# Fitting a helical minibinder to a DUF427 protein

The site on this DUF427 domain-containing protein from Gammaproteobacteria posed a mixed chemical problem. Its strands and loops placed charged groups beside threonines and aromatic rings, so a binder had to cover nonpolar surface while offering partners to polar groups that lost their water. No experiment stands behind these structures or binding outcomes; all are predictions.

Target sequence: MAAKRDDRIHLEAAPVRVRVSAGEVLLADSRDAITLHERGYPTRWYLPHADIAPDRLNPSTTRTHCPHKGEAQYYHLQLPGGETLEDAAWAYRQPIEAVAAIAGRVAFDHPQLRLHVESA

Starting 75-residue minibinder: MPPAEPSDYEALERLAEEMRRVQRDPKLSKYEKIERAVEMALEGGEAAAEVIEDQMDDSQLAGTAYLRYLERRAQ

Folding the sequences together gives this model.
């Protein structure tokens, strides 16, 4: 058993375009996402904060912990028209070394969000 | 944890199915999904906690639920 190998998470910087939308509203559009594959969990795309539409992320008090990535800090997403998507995005500001590449990048998940991932 | 009796496997499978249903419910917030996981783990014990963790959509949600389960179990 290779105690220091971590086959649970695989990071990939594949050339993809990731767009995040709510209905007709485009919230993020990135060609510089890191794809995170985690055994037993859905694939997540971690986007640079600069590729997210300005003024859409409001800090949340929600914190969660992954033993393999660290502490996730959450954001609410603000839509035009006043709707807020609670805790729809998160970032690991100080991730564990094995996944340091995702530091400060933002991932998305909410029933009203749609992610489109295509080869860039 | 050693294997449980056959009827315990049926109970664990029912908990797994319920947690999958909770994860897919668009009306529940991430906080509510974590709280539901903690409640189910407290009801079913350590074996249930492991099964529930396997059904959650993100490892940070599963990890948080497990930590809260441990905290509340100790009370």
């Amino acid at each position: 058993m290779a105690a220091k190998r971590d086959d649970r998470i695989h990071l990939e910087a594949a050339p993809v375009r990731v767009r995040v939308s709510a209905g007709e509203v485009l919230l993020a559009d990135s060609r510089d996402a890191i794809t995170l594959h985690e055994r037993g969990y859905p694939t997540r795309w971690y986007l640079p904060h600069a590729d997210i539409a300005p003024d859409r992320l409001n800090p949340s008090t929600t914190r969660t912990h992954c033993p393999h990535k660290g502490e996730a800090q959450y954001y609410h997403l603000q839509l035009p028209g006043g709707e807020t998507l609670e805790d729809a995005a998160w970032a690991y500001r100080q991730p564990i070394e094995a996944v340091a590449a995702i530091a400060g990048r933002v991932a998305f998940d909410h029933p009203q969000l749609r992610l489109h991932v295509e080869s860039a | 944890m050693p294997p449980a009796e056959p009827s315990d496997y049926e109970a664990l499978e029912r908990l797994a199915e319920e947690m999958r249903r909770v994860q897919r419910d668009p009306k529940l917030s991430k906080y509510e999904k974590i709280e539901r996981a903690v409640e189910m783990a407290l009801e079913g014990g350590e074996a249930a906690a492991e099964v529930i963790e396997d059904q959650m959509d993100d490892s940070q949600l599963a990890g948080t639920a497990y930590l809260r389960y441990l905290e509340r179990r100790a009370q």

Initially, the binder's helix 4 met the target through S59, Q60, T64 and L67, with further contacts from K30 in helix 2 and loop residues P26 and D58. Each design was made from the best one so far, called the parent.

## Helix 2 and the entry to helix 4

Y31R in helix 2 and D57P in the loop before helix 4 were together predicted to benefit binding. Binder Y31 had made no consistent contact, whereas arginine hydrogen-bonded to target T61 and lay against T62. Proline removed a negative charge near target D109, and its backbone hydrogen-bonded to target R44. Either mutation could have helped, and both were carried forward.

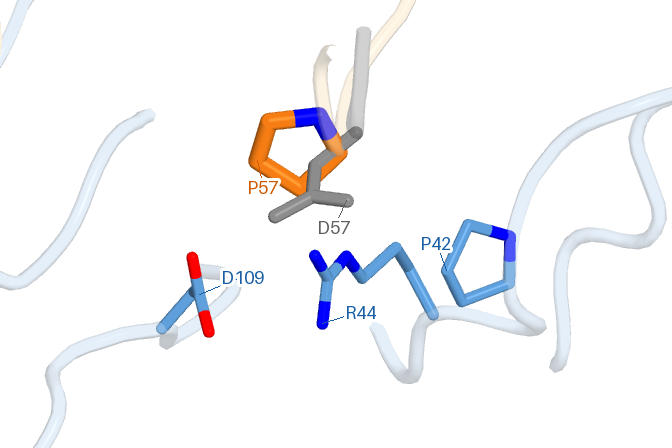
D57P is shown near target P42, R44 and D109, with the old side chain gray, the new one orange and target residues blue. Throughout, dashed lines are the polar contacts of just the one model drawn; the text counts only contacts that most of the models share.

Introducing P57M and D58L in that loop, with T64Y in helix 4, sharply lowered predicted binding. Binder D58 had formed a salt bridge with target R44 and rested on W90, while binder T64 had hydrogen-bonded to the backbone of target H65. Leucine cannot form that bridge, and tyrosine carries its hydroxyl much farther out than threonine. Those losses may have mattered, but the design could not be placed reliably on the target and was dropped.

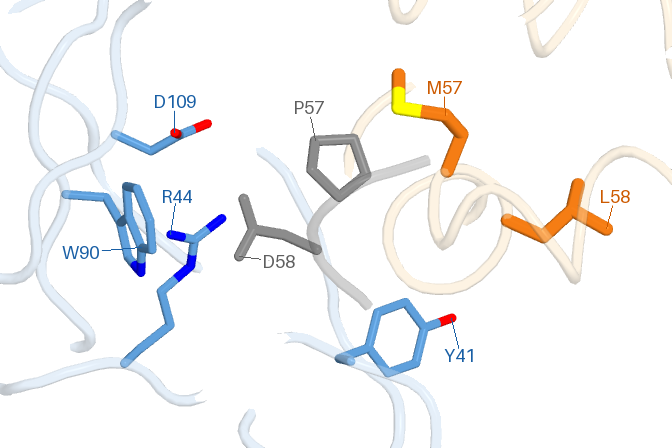
D58L and P57M are overlaid on the parent's pose near target Y41, R44, W90 and D109.

Following I34Y in helix 2 and Q60R in helix 4, the binder was expected to bind far less tightly. Binder I34 had only grazed target T64, but Q60 had nestled against target T64, H65 and C66 and hydrogen-bonded to Y74 and Y92. A longer, charged arginine plausibly fitted this niche poorly, though tyrosine's bulk could also have interfered. No dependable complex emerged, and the parent stayed.

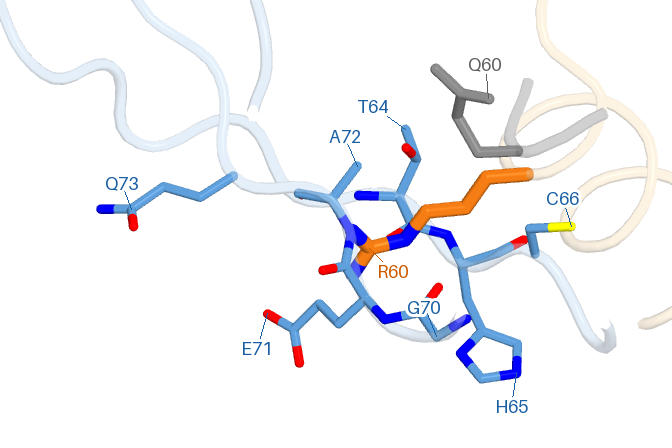
Q60R is overlaid on the parent's pose among target residues including T64, H65, C66 and A72.

E53I in helix 3, with the loop reversion P57D, was predicted to be beneficial for binding. The contacts did not explain why. Binder position 53 had no lasting partner before or after, D57 gave up the backbone bond to target R44 and again sat near the like-charged D109, and binder K30 lost its packing against target D87. This design became the parent, suggesting that the proline had been dispensable.

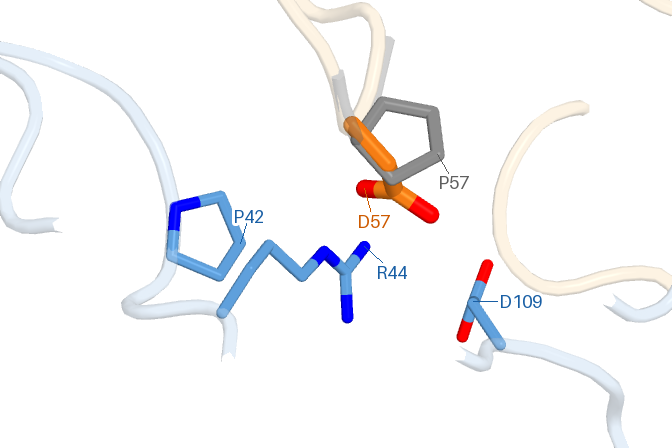
P57D is shown near target P42, R44 and D109.

## Along helix 4

Introducing S59R and Q60I at the start of helix 4 greatly reduced predicted binding. Binder S59 had hydrogen-bonded to target E38 and K69 beside Y41, a setting probably better suited to a small hydroxyl than to arginine. Isoleucine's side chain could not replace the bonds from binder Q60 to target Y74 and Y92. The new binding arrangement was uncertain, and neither mutation was kept.

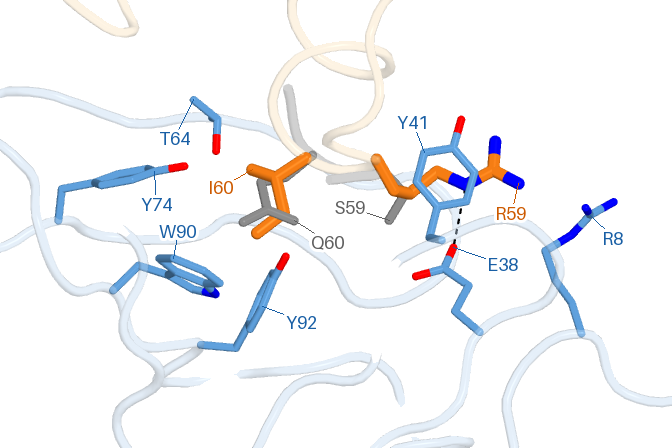
Q60I and S59R are shown with target residues including E38, Y41, Y74 and Y92.

With E46A in helix 3 and Q60A and L61E in helix 4, modelled binding became far weaker. Binder E46 had lacked a regular partner, and L61 had brushed target T64 and Y74. Alanine removed the hydrogen-bonding amide of binder Q60, while glutamate put a charge next door. Either could explain why no reliable placement was found, and the design was discarded.

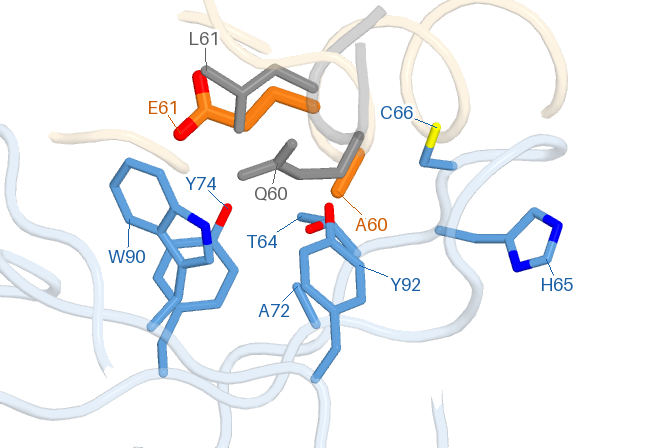
Q60A and L61E are overlaid on the parent's pose near target residues including T64, H65, Y74 and Y92.

Y9P and R24E in helix 1, with L67E in helix 4, were predicted to improve binding over the parent. Neither helix 1 position engaged the target before or after. Binder L67 had only skimmed target H65, whereas glutamate lay against it and formed a hydrogen bond. A carboxylate is a natural partner for histidine, making L67E the likeliest contributor, although it was not tested alone. All three were carried forward.

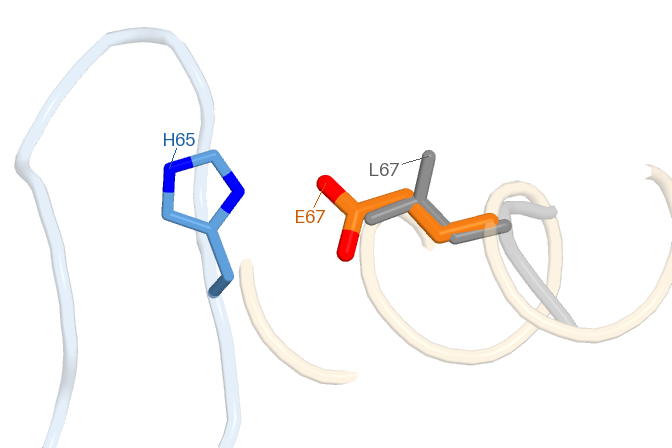
L67E is shown beside target H65.

Introducing L61I and R68P in helix 4 lowered predicted binding severely. Binder L61 had lightly touched target T64 and Y74, as binder R68 had target R63, so little direct contact was at stake. Proline breaks a helix's backbone hydrogen bonding, and β-branched isoleucine favors helices less than leucine, so helix 4 may have been distorted. The design lacked a trustworthy pose and was set aside.

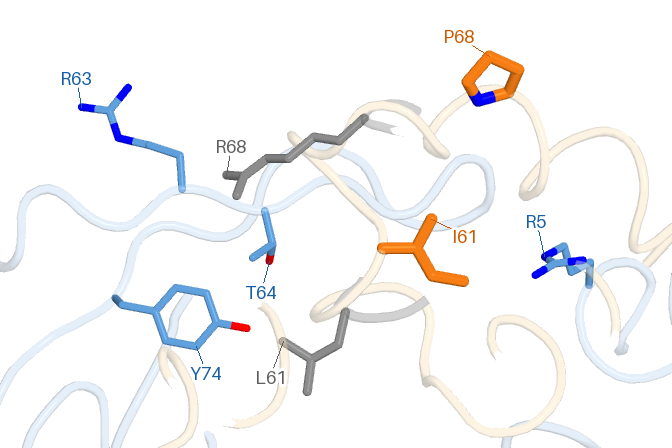
L61I and R68P are overlaid on the parent's pose near target R5, R63, T64 and Y74.

## The target's threonine loop and neighboring tyrosines

R31Y in helix 2 and E50Y in helix 3 were predicted to be strongly detrimental to binding. Restoring tyrosine removed the hydrogen bonds from binder R31 to target T61 and T62, while binder position 50 remained unengaged. A backbone hydrogen bond gained between binder T64 and target H65 evidently did not compensate. This supported a role for arginine without clearing E50Y of blame, and the parent was retained.

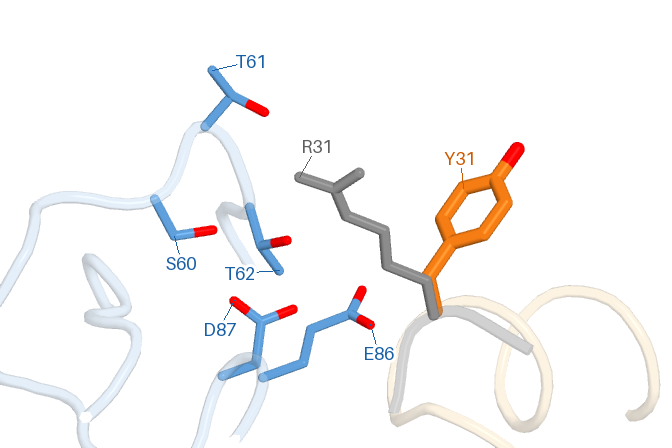
R31Y is shown near target S60, T61, T62, E86 and D87.

Following I53A in helix 3 and Q60H in helix 4, the binder was expected to bind less tightly. Histidine preserved glutamine's contacts, including the hydrogen bonds to target Y74 and Y92, and added packing against A72, Y74, W90 and Y92. Binder A53 just reached target Y41. The rigid histidine may have bonded with poorer geometry, or losing I53 may have been costly. Despite its broader contact, the design was not kept.

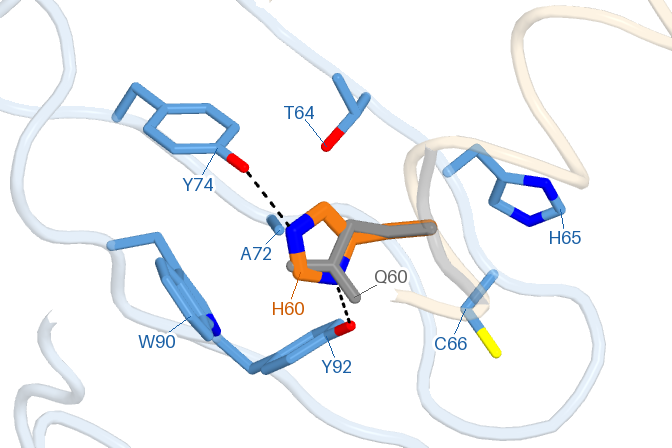
Q60H is shown among target T64, H65, C66, A72, Y74, W90 and Y92.

## Helix 3 and the flanks of the site

E50N and D54Q in helix 3 were predicted to be roughly neutral for binding. Neither position held a persistent contact in either form, which probably explains why exchanging acids for amides mattered so little. The parent was unchanged.

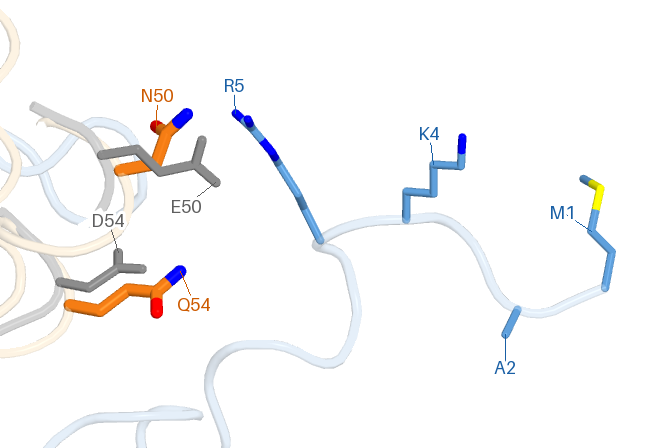
D54Q and E50N are shown with target M1, A2, K4 and R5.

Introducing S29D in the loop before helix 2 and E67D in helix 4 cut predicted binding steeply. Binder S29 had grazed target E86, so aspartate brought like charges together. Binder D67, one methylene shorter than glutamate, lost the hydrogen bond to target H65 and hardly reached it. Repulsion and lost reach may both have contributed, and neither mutation was adopted.

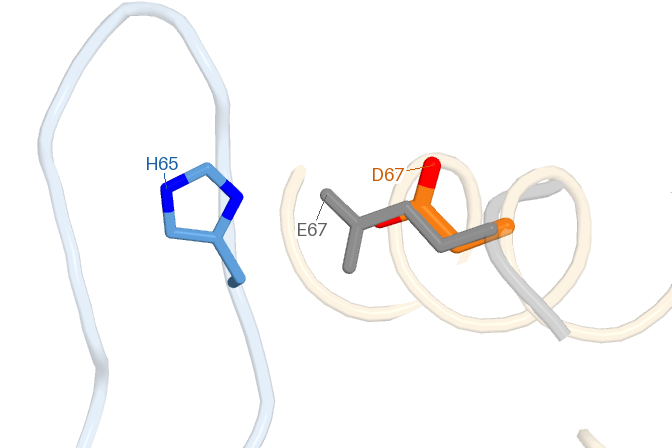
E67D is shown beside target H65.

After R31N in helix 2 and E67S in helix 4, modelled binding was weaker. Asparagine kept a hydrogen bond to target T62 but not T61, and serine lost hold of target H65. Although binder A62 settled against target Y41, the shorter side chains seemed to lack the reach of those they replaced. The parent stood.

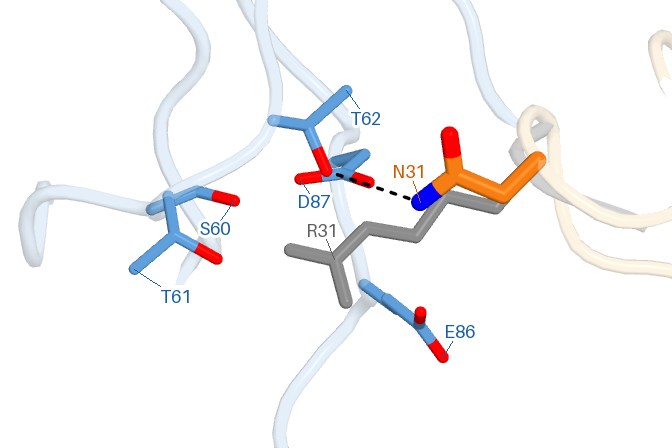
R31N is shown near target S60, T61, T62, E86 and D87.

D54E in helix 3 and A62E in helix 4 were predicted to harm binding greatly. Binder D54 had no stable contact, while A62 had sat at the edge of target Y41. Crowding a charged side chain against that ring seemed the likelier problem, but the complex was too uncertain to confirm this. Both mutations were dropped.

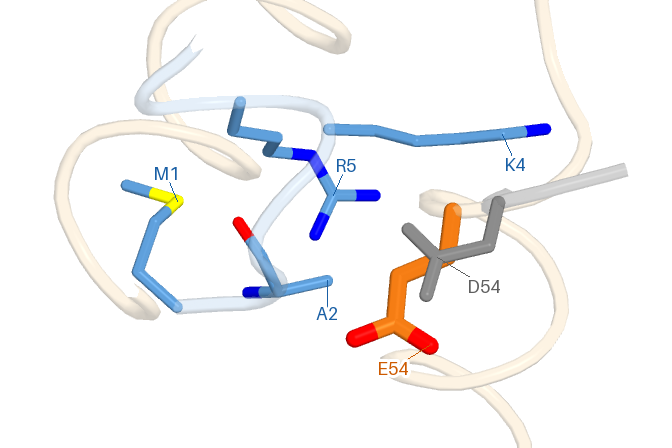
D54E is shown with target M1, A2, K4 and R5.

Introducing E50D in helix 3 and G63A in helix 4 lowered predicted binding. Binder position 50 again found no partner. Binder G63 had lightly touched target H65 and P67; alanine also brushed C66, while binder E67 lost its packing against target H65. The added methyl may have nudged the helix away, and the design was not retained.

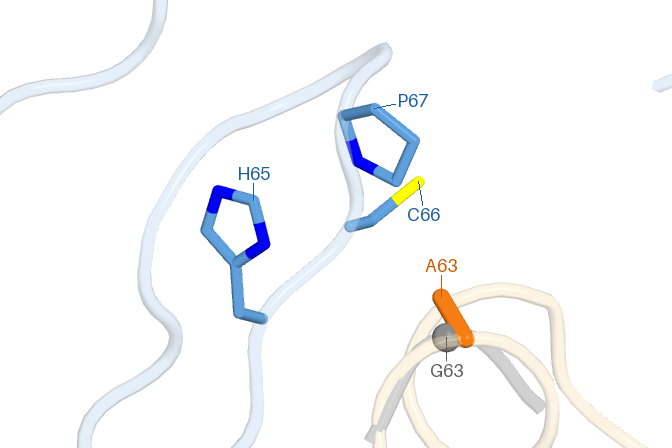
G63A is shown beside target H65, C66 and P67.

Following K30M in helix 2 and Q55I in helix 3, the binder was expected to bind much less tightly. Binder Q55 had not engaged the target, but K30 had lain against target Y74, hydrogen-bonded to the backbones of D87 and D109, and formed a salt bridge with D109. Methionine mimics lysine's nonpolar stem without its charged tip, whose loss was the probable cause. No credible pose resulted, and the parent remained.

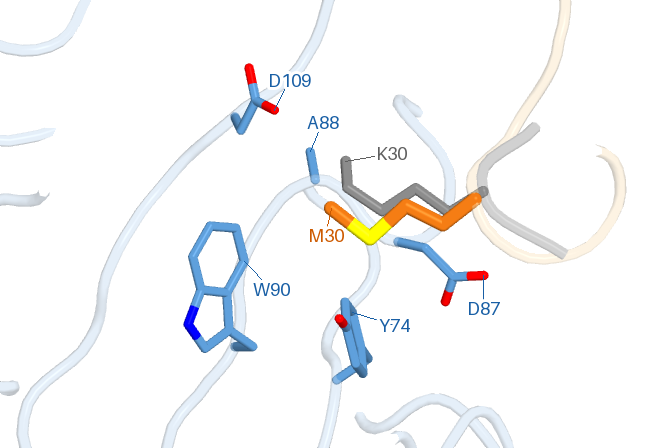
K30M is shown near target Y74, D87, A88, W90 and D109.

## The whole interface

The best design carried Y9P, R24E, Y31R, E53I and L67E, and was predicted to bind far better than the start.

Final sequence: MPPAEPSDPEALERLAEEMRRVQEDPKLSKREKIERAVEMALEGGEAAAEVIIDQMDDSQLAGTAYERYLERRAQ

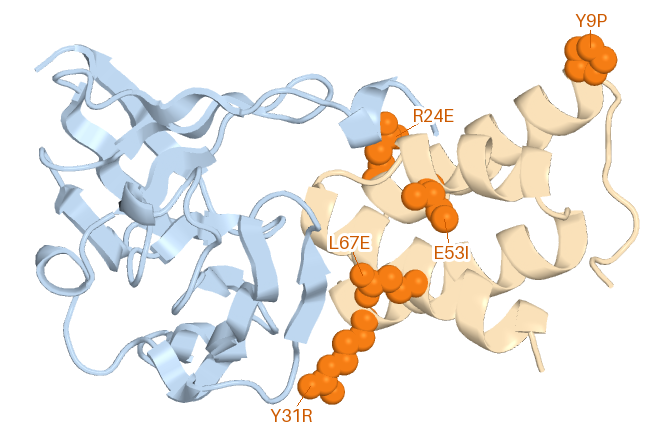
The final complex is shown with the target pale blue, the binder pale orange and side chains that differ from the start as orange spheres.

The predictions favored a closely fitted polar center on the binder: an acid at 58 for target R44, a small hydroxyl at 59 for target E38 and K69, glutamine at 60 for target Y74 and Y92, and threonine at 64 for the backbone of target H65. Around it they favored long, charged side chains: lysine at 30 for target D87 and D109, arginine at 31 for target T61 and T62, and glutamate at 67 for target H65. Binder I53 also belonged to the favored design, for unclear reasons.

Because mutations came in groups, these preferences remained inferences. The predictions argued against replacing the central polar residues, removing the charge of binder K30, shortening R31 or E67, enlarging A62 or G63, putting proline within helix 4, or placing an acid beside target E86.